Designing a minibinder against a Steinernema inner membrane protease subunit

The target was mitochondrial inner membrane protease subunit 2 from Steinernema, or possibly one domain of it. Its site consisted mainly of β-strands, flanked by loops and helices.

Target sequence: MPIAIPRLLSLCLKPAKFFGVFFGGVYIGVELRCKEGVLGYHVLTFTGISMQPTLTPIKPRLLGRHVNRCRIRRGDIVCILVPHPAGNGEMKTAIKRVIGLPGEEVWNDRKEAWEPVPEGHVYVLGDNRKVSRDSRRYGAVPIENIKKKIVLQYRPLKLSLKYKESDDSSIVRQKQ

Starting binder, 63 residues: MTREELERILVALLEIPEAAGFGIHYEGGYIKPPRKLSPKEQEVKAILDMMTKIILDELEALQ

Structure prediction before any mutation:
Amino acid sequence: MPIAIPRLLSLCLKPAKFFGVFFGGVYIGVELRCKEGVLGYHVLTFTGISMQPTLTPIKPRLLGRHVNRCRIRRGDIVCILVPHPAGNGEMKTAIKRVIGLPGEEVWNDRKEAWEPVPEGHVYVLGDNRKVSRDSRRYGAVPIENIKKKIVLQYRPLKLSLKYKESDDSSIVRQKQ
Amino acid sequence: MTREELERILVALLEIPEAAGFGIHYEGGYIKPPRKLSPKEQEVKAILDMMTKIILDELEALQ
């Protein structure tokens, strides 16, 4: 760890005169993107089995980023505030997959009923359907509760967290 | 660069913010907010984010 950090800094600073000119342009580009909220990567860890097998259950190292909430898509894995199990009005953070979008209904296999996804809401499920506490328990969740989109797991490395939409084609329908 | 080389660089690159305390730590069902970064730390973070994006874009292009 300590060796890797100095090496990276050394590479960035080695030809300071050359890097001053070259990275001046990159620095300005990065500054503009950060001001506009385009770039905002975060590393995070999480423990839980609700996203198995997609995410490692014990302390995976994840890369998340800010996303424009109007661009949340079916299959995104999100870090989202949901009702606390204690039922005391508190919220807790969970990592779940977006399954239902506004204007849709999702089959709740626990209640044996179709549940609507209101405007401004998403319906989230864990990939580990048998154990996940998700929208089947607490309903659709406001989109503003989404804090990060999970891009990848970097330890252990798993670049593709893709969603097989065909697995869920029978549990999502347009609102009638 | 090969996909394997890019992946190794990506992992090493992402270990920097983890080691430096720039990351969001999720424990016990709550997200602790990231610590406040100094202006110099913000510049380093911005460079790391750009490098991360470049590596991710290159990995996507190799698919």

The binder's first helix lay against target V43, L63 and Y154, a short binder strand paired with the target strand containing V43, and its second helix covered target Y41. Every structure here, and every gain, loss or tie, was computed rather than measured. Each mutant was made from, and compared with, the best design so far, called the incumbent. Mutations always refer to the binder.

The first mutant was E15D/G23A/T52I. E15 had formed a salt bridge with target R155, G23 had grazed target V43, and T52 had rested on target Y41. The set was predicted to be harmless, and the starting design remained the incumbent. D15 kept the bridge and I52 the tyrosine contact, which may explain the tie, although the pose shifted and A23 found no steady partner.

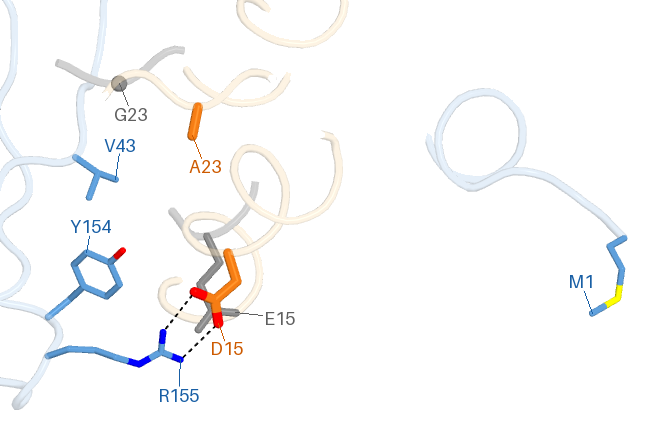
E15D/G23A near target V43, Y154 and R155, with old side chains gray, new ones orange and target residues blue. Only one of the repeated predictions is pictured each time, with dashes for its possible hydrogen bonds; the text follows the consensus of the predictions, so the two can differ.

E7L/I24Y changed a glutamate lying against target L157 and L159 and an isoleucine that touched target H42 and paired its backbone with target V43. Predicted affinity fell, and the mutant could not be placed with confidence. Tyrosine may have been too bulky for the strand position, but E7L could also have been responsible.

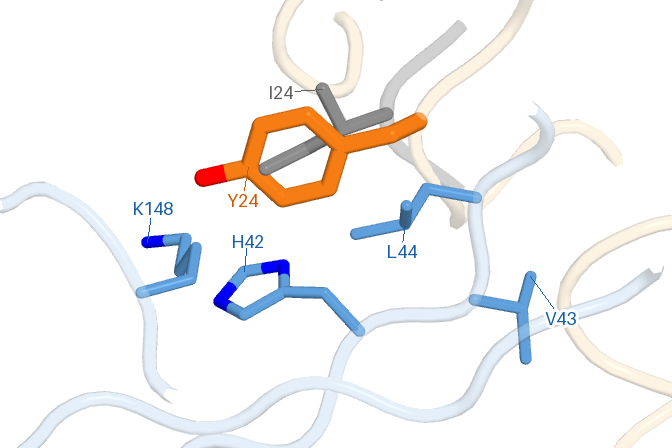
I24Y, overlaid on the incumbent's pose, with target H42, V43, L44 and K148.

In V11G/I47E/T52N, the original residues had met target L157, V30 (only lightly) and Y41, respectively. This mutant underperformed badly in silico and had no reliable pose. Every mutation removed nonpolar surface, and glycine tends to destabilize helices, so both packing and folding may have suffered.

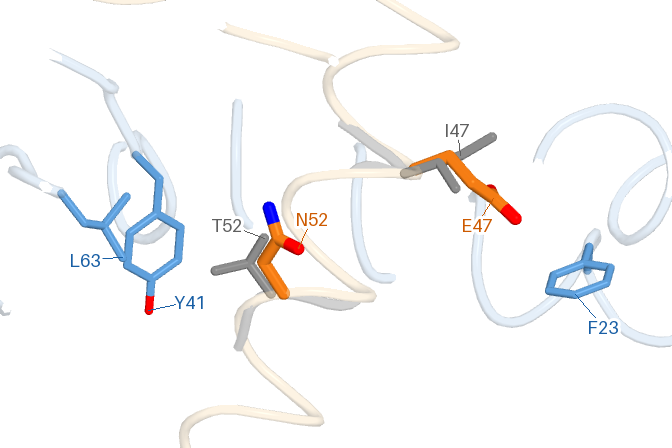
I47E/T52N, overlaid on the incumbent's pose, with target F23, Y41 and L63.

Next came L14Y/Y26L. L14 had nestled among target V43, L63 and Y154, while Y26 had touched target F46 and T93 and hydrogen-bonded to the latter's backbone. Predicted affinity dropped sharply, leaving the binding mode uncertain. Tyrosine plausibly crowded the hydrophobic patch, and leucine could not supply the side-chain hydrogen bond at 26.

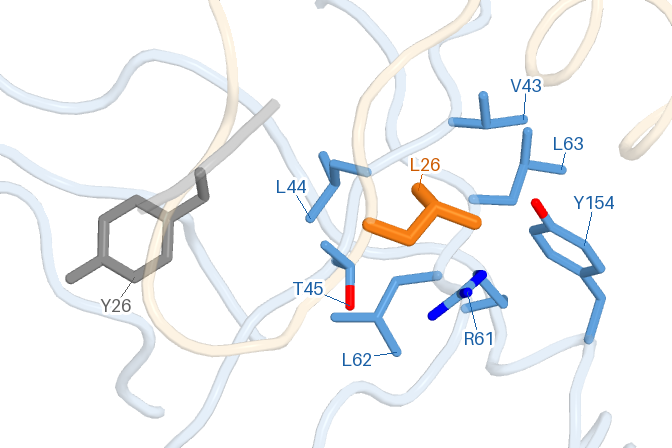
Y26L, overlaid on the incumbent's pose, with target V43, L44, T45 and R61.

L14I/G29Q altered the same leucine and a loop glycine whose backbone bonded to that of target T93. Predicted affinity was about unchanged, and the incumbent stayed. In a shifted pose, I14 still reached target L63 and Y154, while Q29 only brushed target K92 and T93. A similarly sized aliphatic residue seemed acceptable at 14, and the glycine's bond appeared dispensable.

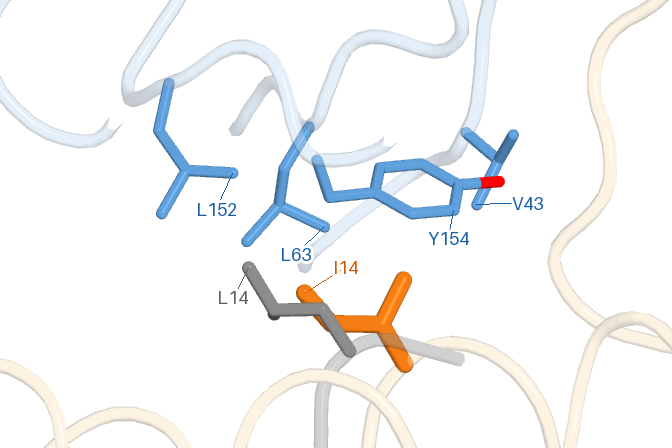
L14I with target V43, L63, L152 and Y154.

E15L/I47A/L59K replaced the salt-bridge partner of target R155, an isoleucine at the fringe of target V30, and a leucine against target L159. The combination was predicted to be very harmful, and no trustworthy pose emerged. Losing a charge pair while putting a charge beside a target leucine offered a likely explanation.

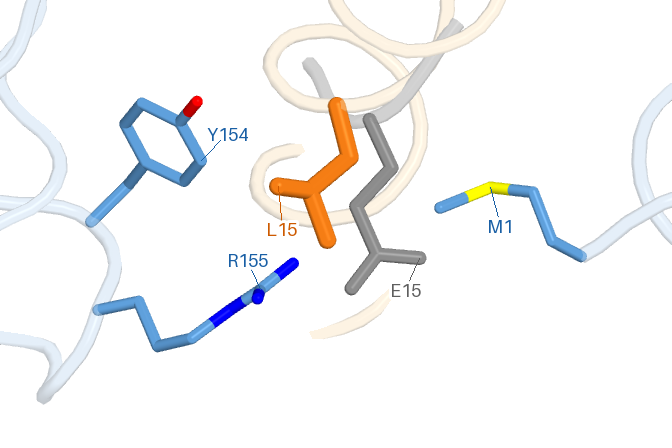
E15L, overlaid on the incumbent's pose, with target Y154 and R155.

In E7P/Y26W/K45M, E7 had adjoined target L157 and L159, Y26 had contacted target F46 and T93, and K45 had hydrogen-bonded to the backbone of target Y41. Predicted affinity decreased greatly, with no dependable placement. Proline may have disrupted the first helix, and methionine lacked lysine's hydrogen-bond donor.

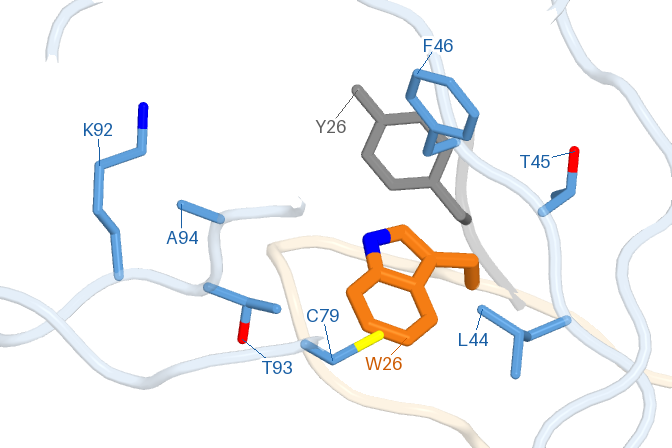
Y26W with target L44, T45, F46 and T93.

D49H/L56Q changed two residues that both leaned on target Y41. It underperformed by a wide margin in silico, and its position on the target was unresolved. The second helix's fit around that ring was probably disturbed, though neither mutation was tested alone.

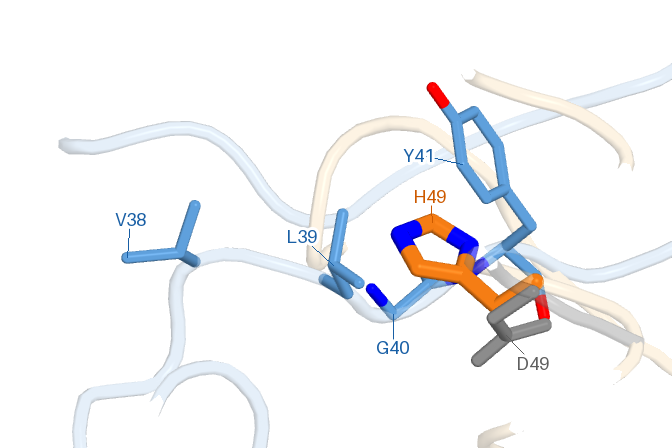
D49H, overlaid on the incumbent's pose, with target L39, G40 and Y41.

Then came E18W/I31Y/K53Q. E18 had made salt bridges with target R61 and R155 and a hydrogen bond with target Y154. I31 had touched target C79 and T93, and K53 had lain along target L39 and Y41. Predicted affinity rose greatly, and this mutant became the incumbent. W18 spread across target V43, L44, T45 and R61, Q53 added a hydrogen bond to target Y41, and Y31 had no steady contact. As the pose shifted, binder E15 picked up target R61, and binder I24 extended its backbone pairing to target T45. Broader burial and longer strand pairing probably outweighed the lost salt bridges.

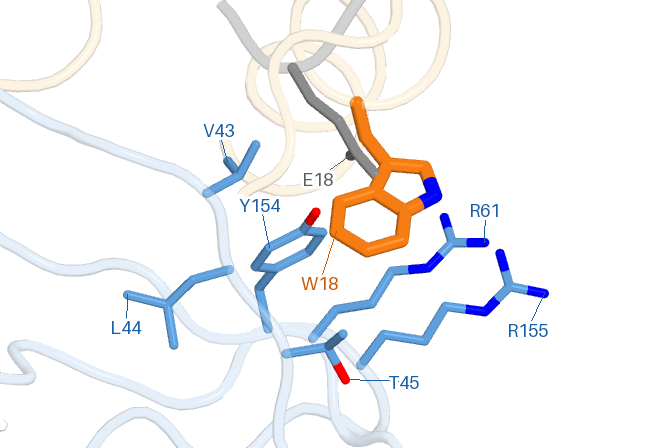
E18W with target V43, L44, T45, R61, Y154 and R155.

E5Q/W18E/I24L changed a residue with no steady target contact, the new tryptophan, and the strand isoleucine beside target H42 and L44. Predicted affinity fell steeply. E18 regained target R61 and Y154, but the broad ring contact vanished, and L24 paired only with target V43. Polar bonds at 18 apparently could not replace the tryptophan's packing.

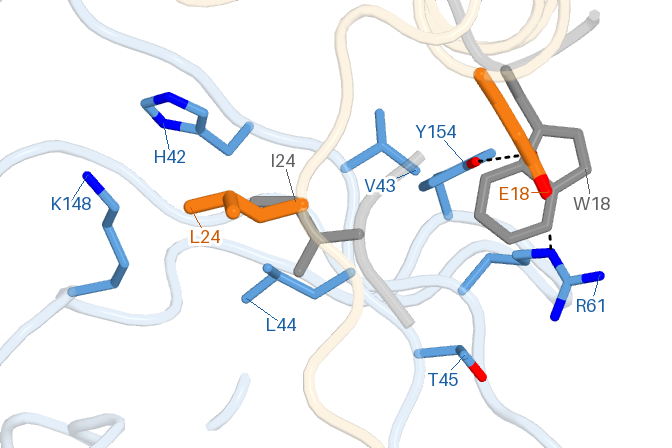
I24L/W18E with target H42, V43, L44, T45, R61 and Y154.

I24L/Y31E repeated that strand mutation with W18 in place and replaced a tyrosine that lacked a steady partner. It outperformed the incumbent in silico and took its place. L24 retained the isoleucine's contacts and also reached target K148, with which E31 formed a salt bridge. Engaging both the lysine's nonpolar stem and its charged tip may have produced the gain. The result also suggested that I24L had not been the previous mutant's main problem.

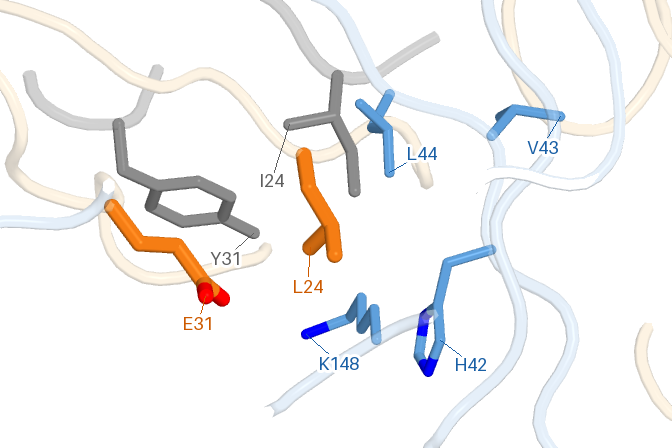
I24L/Y31E with target H42, V43, L44 and K148.

In P17F/M50I, the proline had sat against target V43 and the methionine against target L39. The pair was predicted to be harmful. F17 still met V43, but I50 scarcely reached L39, and binder E7 lost target L157. The shorter, branched isoleucine may have fitted less well than flexible methionine.

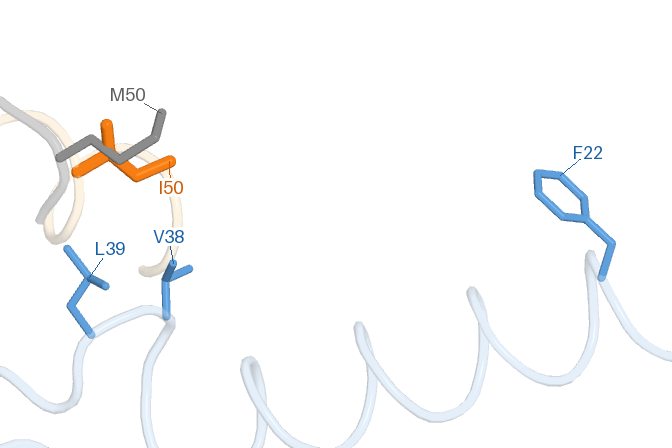
M50I with target F22, V38 and L39.

L24Q/Y30K replaced the leucine against target H42, L44 and K148 and a tyrosine hydrogen-bonded to target E90. Predicted affinity decreased. Q24 preserved the strand pairing and hydrogen-bonded to K148, while K30 found no lasting partner despite its charge being complementary to E90. Reduced hydrophobic burial, the lost tyrosine bond, or both could account for this.

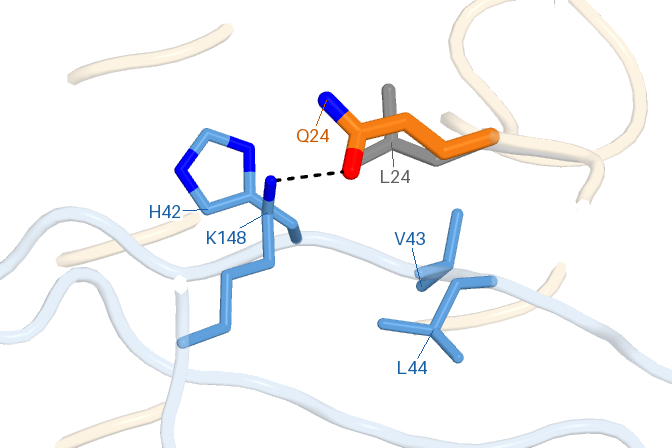
L24Q with target H42, V43, L44 and K148.

E5Y/E31I/E58R removed three glutamates: E5 had no steady partner, whereas E31 and E58 formed salt bridges with target K148 and K14, respectively. The mutant underperformed severely in silico. I31 touched target T93, but Y5 and R58 made no stable contact. Both bridges were gone, suggesting that acidic partners for these lysines mattered.

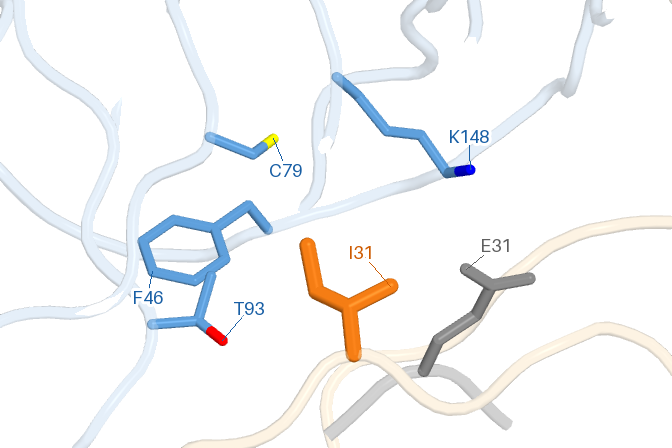
E31I with target F46, C79, T93 and K148.

W18E/L24I/P34E restored the starting residues at 18, which had covered target V43 through T45 and R61, and at 24, which had reached target K148. P34 had no steady contact. Predicted affinity fell. E18 recovered its original polar bonds, I24 lost target L44 and K148, and E34 engaged nothing consistently. Again, salt bridges seemed a poor exchange for packing over the target strand.

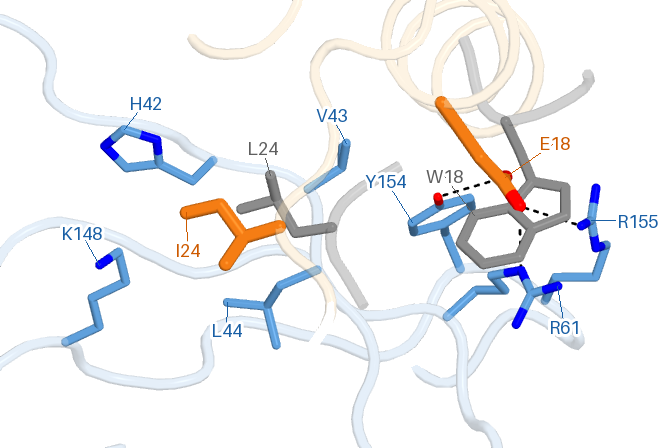
L24I/W18E with target H42, V43, L44, R61, K148 and R155.

L14F/K45R enlarged the leucine among target V43, L63 and Y154 and replaced the lysine bonded to target Y41's backbone. It was predicted to be strongly harmful. Yet the old contacts survived, F14 added target L152, and R45 added a hydrogen bond to target H42. These contacts did not explain the loss, though the larger ring may have strained the fit.

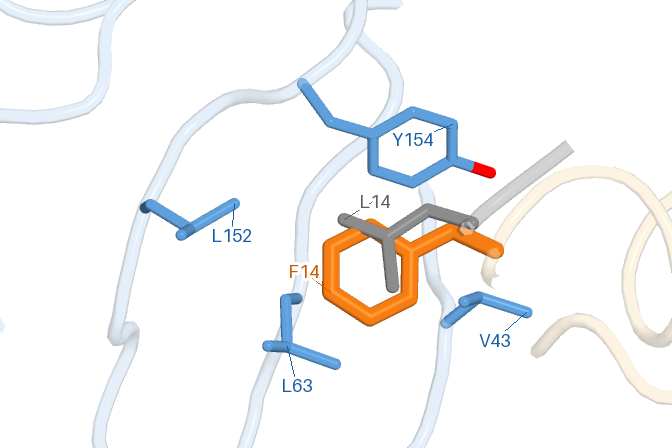
L14F with target V43, L63, L152 and Y154.

L14Y/G29N revisited that leucine and the glycine bonded to target T93. Predicted affinity decreased sharply, and no convincing pose was found. Since glutamine had been tolerated at 29 in the starting design, and every mutant with an aromatic residue at 14 had fared badly, tyrosine was the likelier cause.

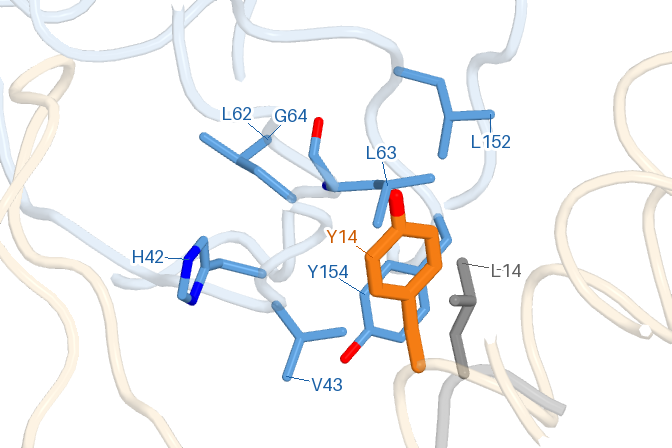
L14Y, overlaid on the incumbent's pose, with target V43, L63, L152 and Y154.

In L10T/L24E, L10 had lightly touched target L152 and L159, and L24 had lain against target H42, L44 and K148. The mutant underperformed in silico. T10 had no steady contact, while E24 kept the strand pairing, hydrogen-bonded to H42 and formed a salt bridge with K148. The cost of burying a charge may have exceeded these gains, or threonine may have weakened the helix.

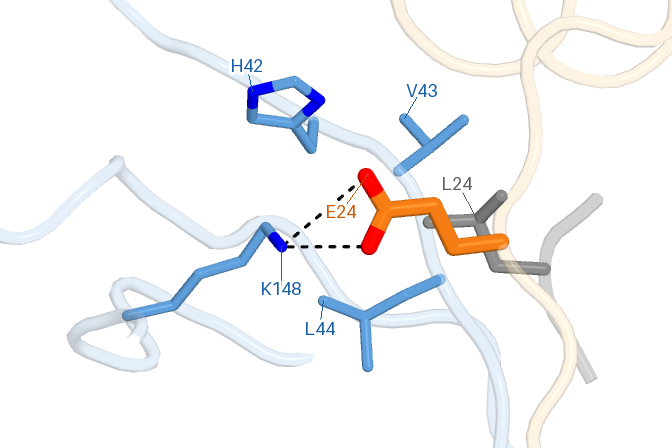
L24E with target H42, V43, L44 and K148.

G23I/Y30H changed the glycine skimming target V43 and the tyrosine bonded to target E90. Predicted affinity fell a long way. I23 still only skimmed V43, and H30 lost the bond. Histidine may have been too short, and although alanine had been tolerated at 23, branched isoleucine may have strained the loop.

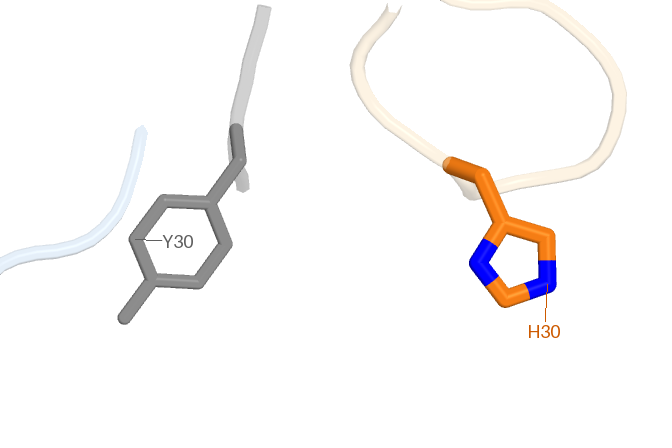
Y30H, with the old binder overlaid on the new pose and no target residue near enough to draw.

The best design overall was the I24L/Y31E mutant, which carried E18W/I24L/I31E/K53Q relative to the start. It far outperformed the starting design in silico, and its interface was predicted with confidence.

Final binder: MTREELERILVALLEIPWAAGFGLHYEGGYEKPPRKLSPKEQEVKAILDMMTQIILDELEALQ

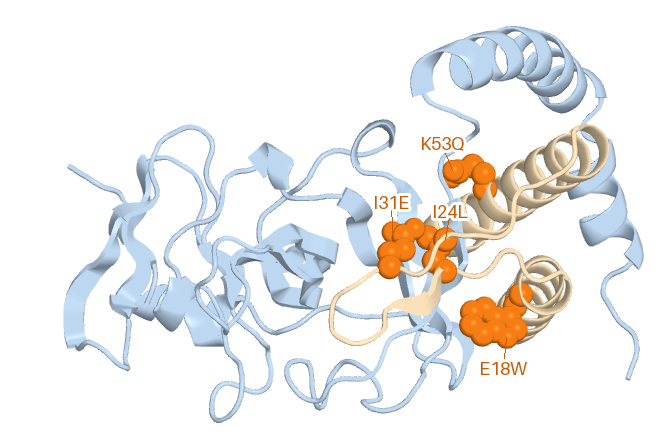
The final complex, with the target pale blue, the binder pale orange and side chains that differ from the start as orange spheres.

Because mutations always came in groups, the preferences at individual positions remained inferences. The predictions favored a binder strand paired with target V43 and T45, with leucine at 24, tryptophan at 18 covering target V43 through T45 and R61, and a medium-sized aliphatic residue at 14 against target L63 and Y154. Around this core, they favored acidic residues at 15, 31 and 58, facing target R61 and R155, K148, and K14, respectively. They also favored keeping binder Y26 by target T93, Y30 by target E90, V11 and L59 by target L157 and L159, and K45, D49, Q53 and L56 around target Y41. They argued against aromatic rings at 14, polar side chains at 24, glycine or proline at 11 or 7 in the first helix, and trading hydrophobic packing for extra polar bonds.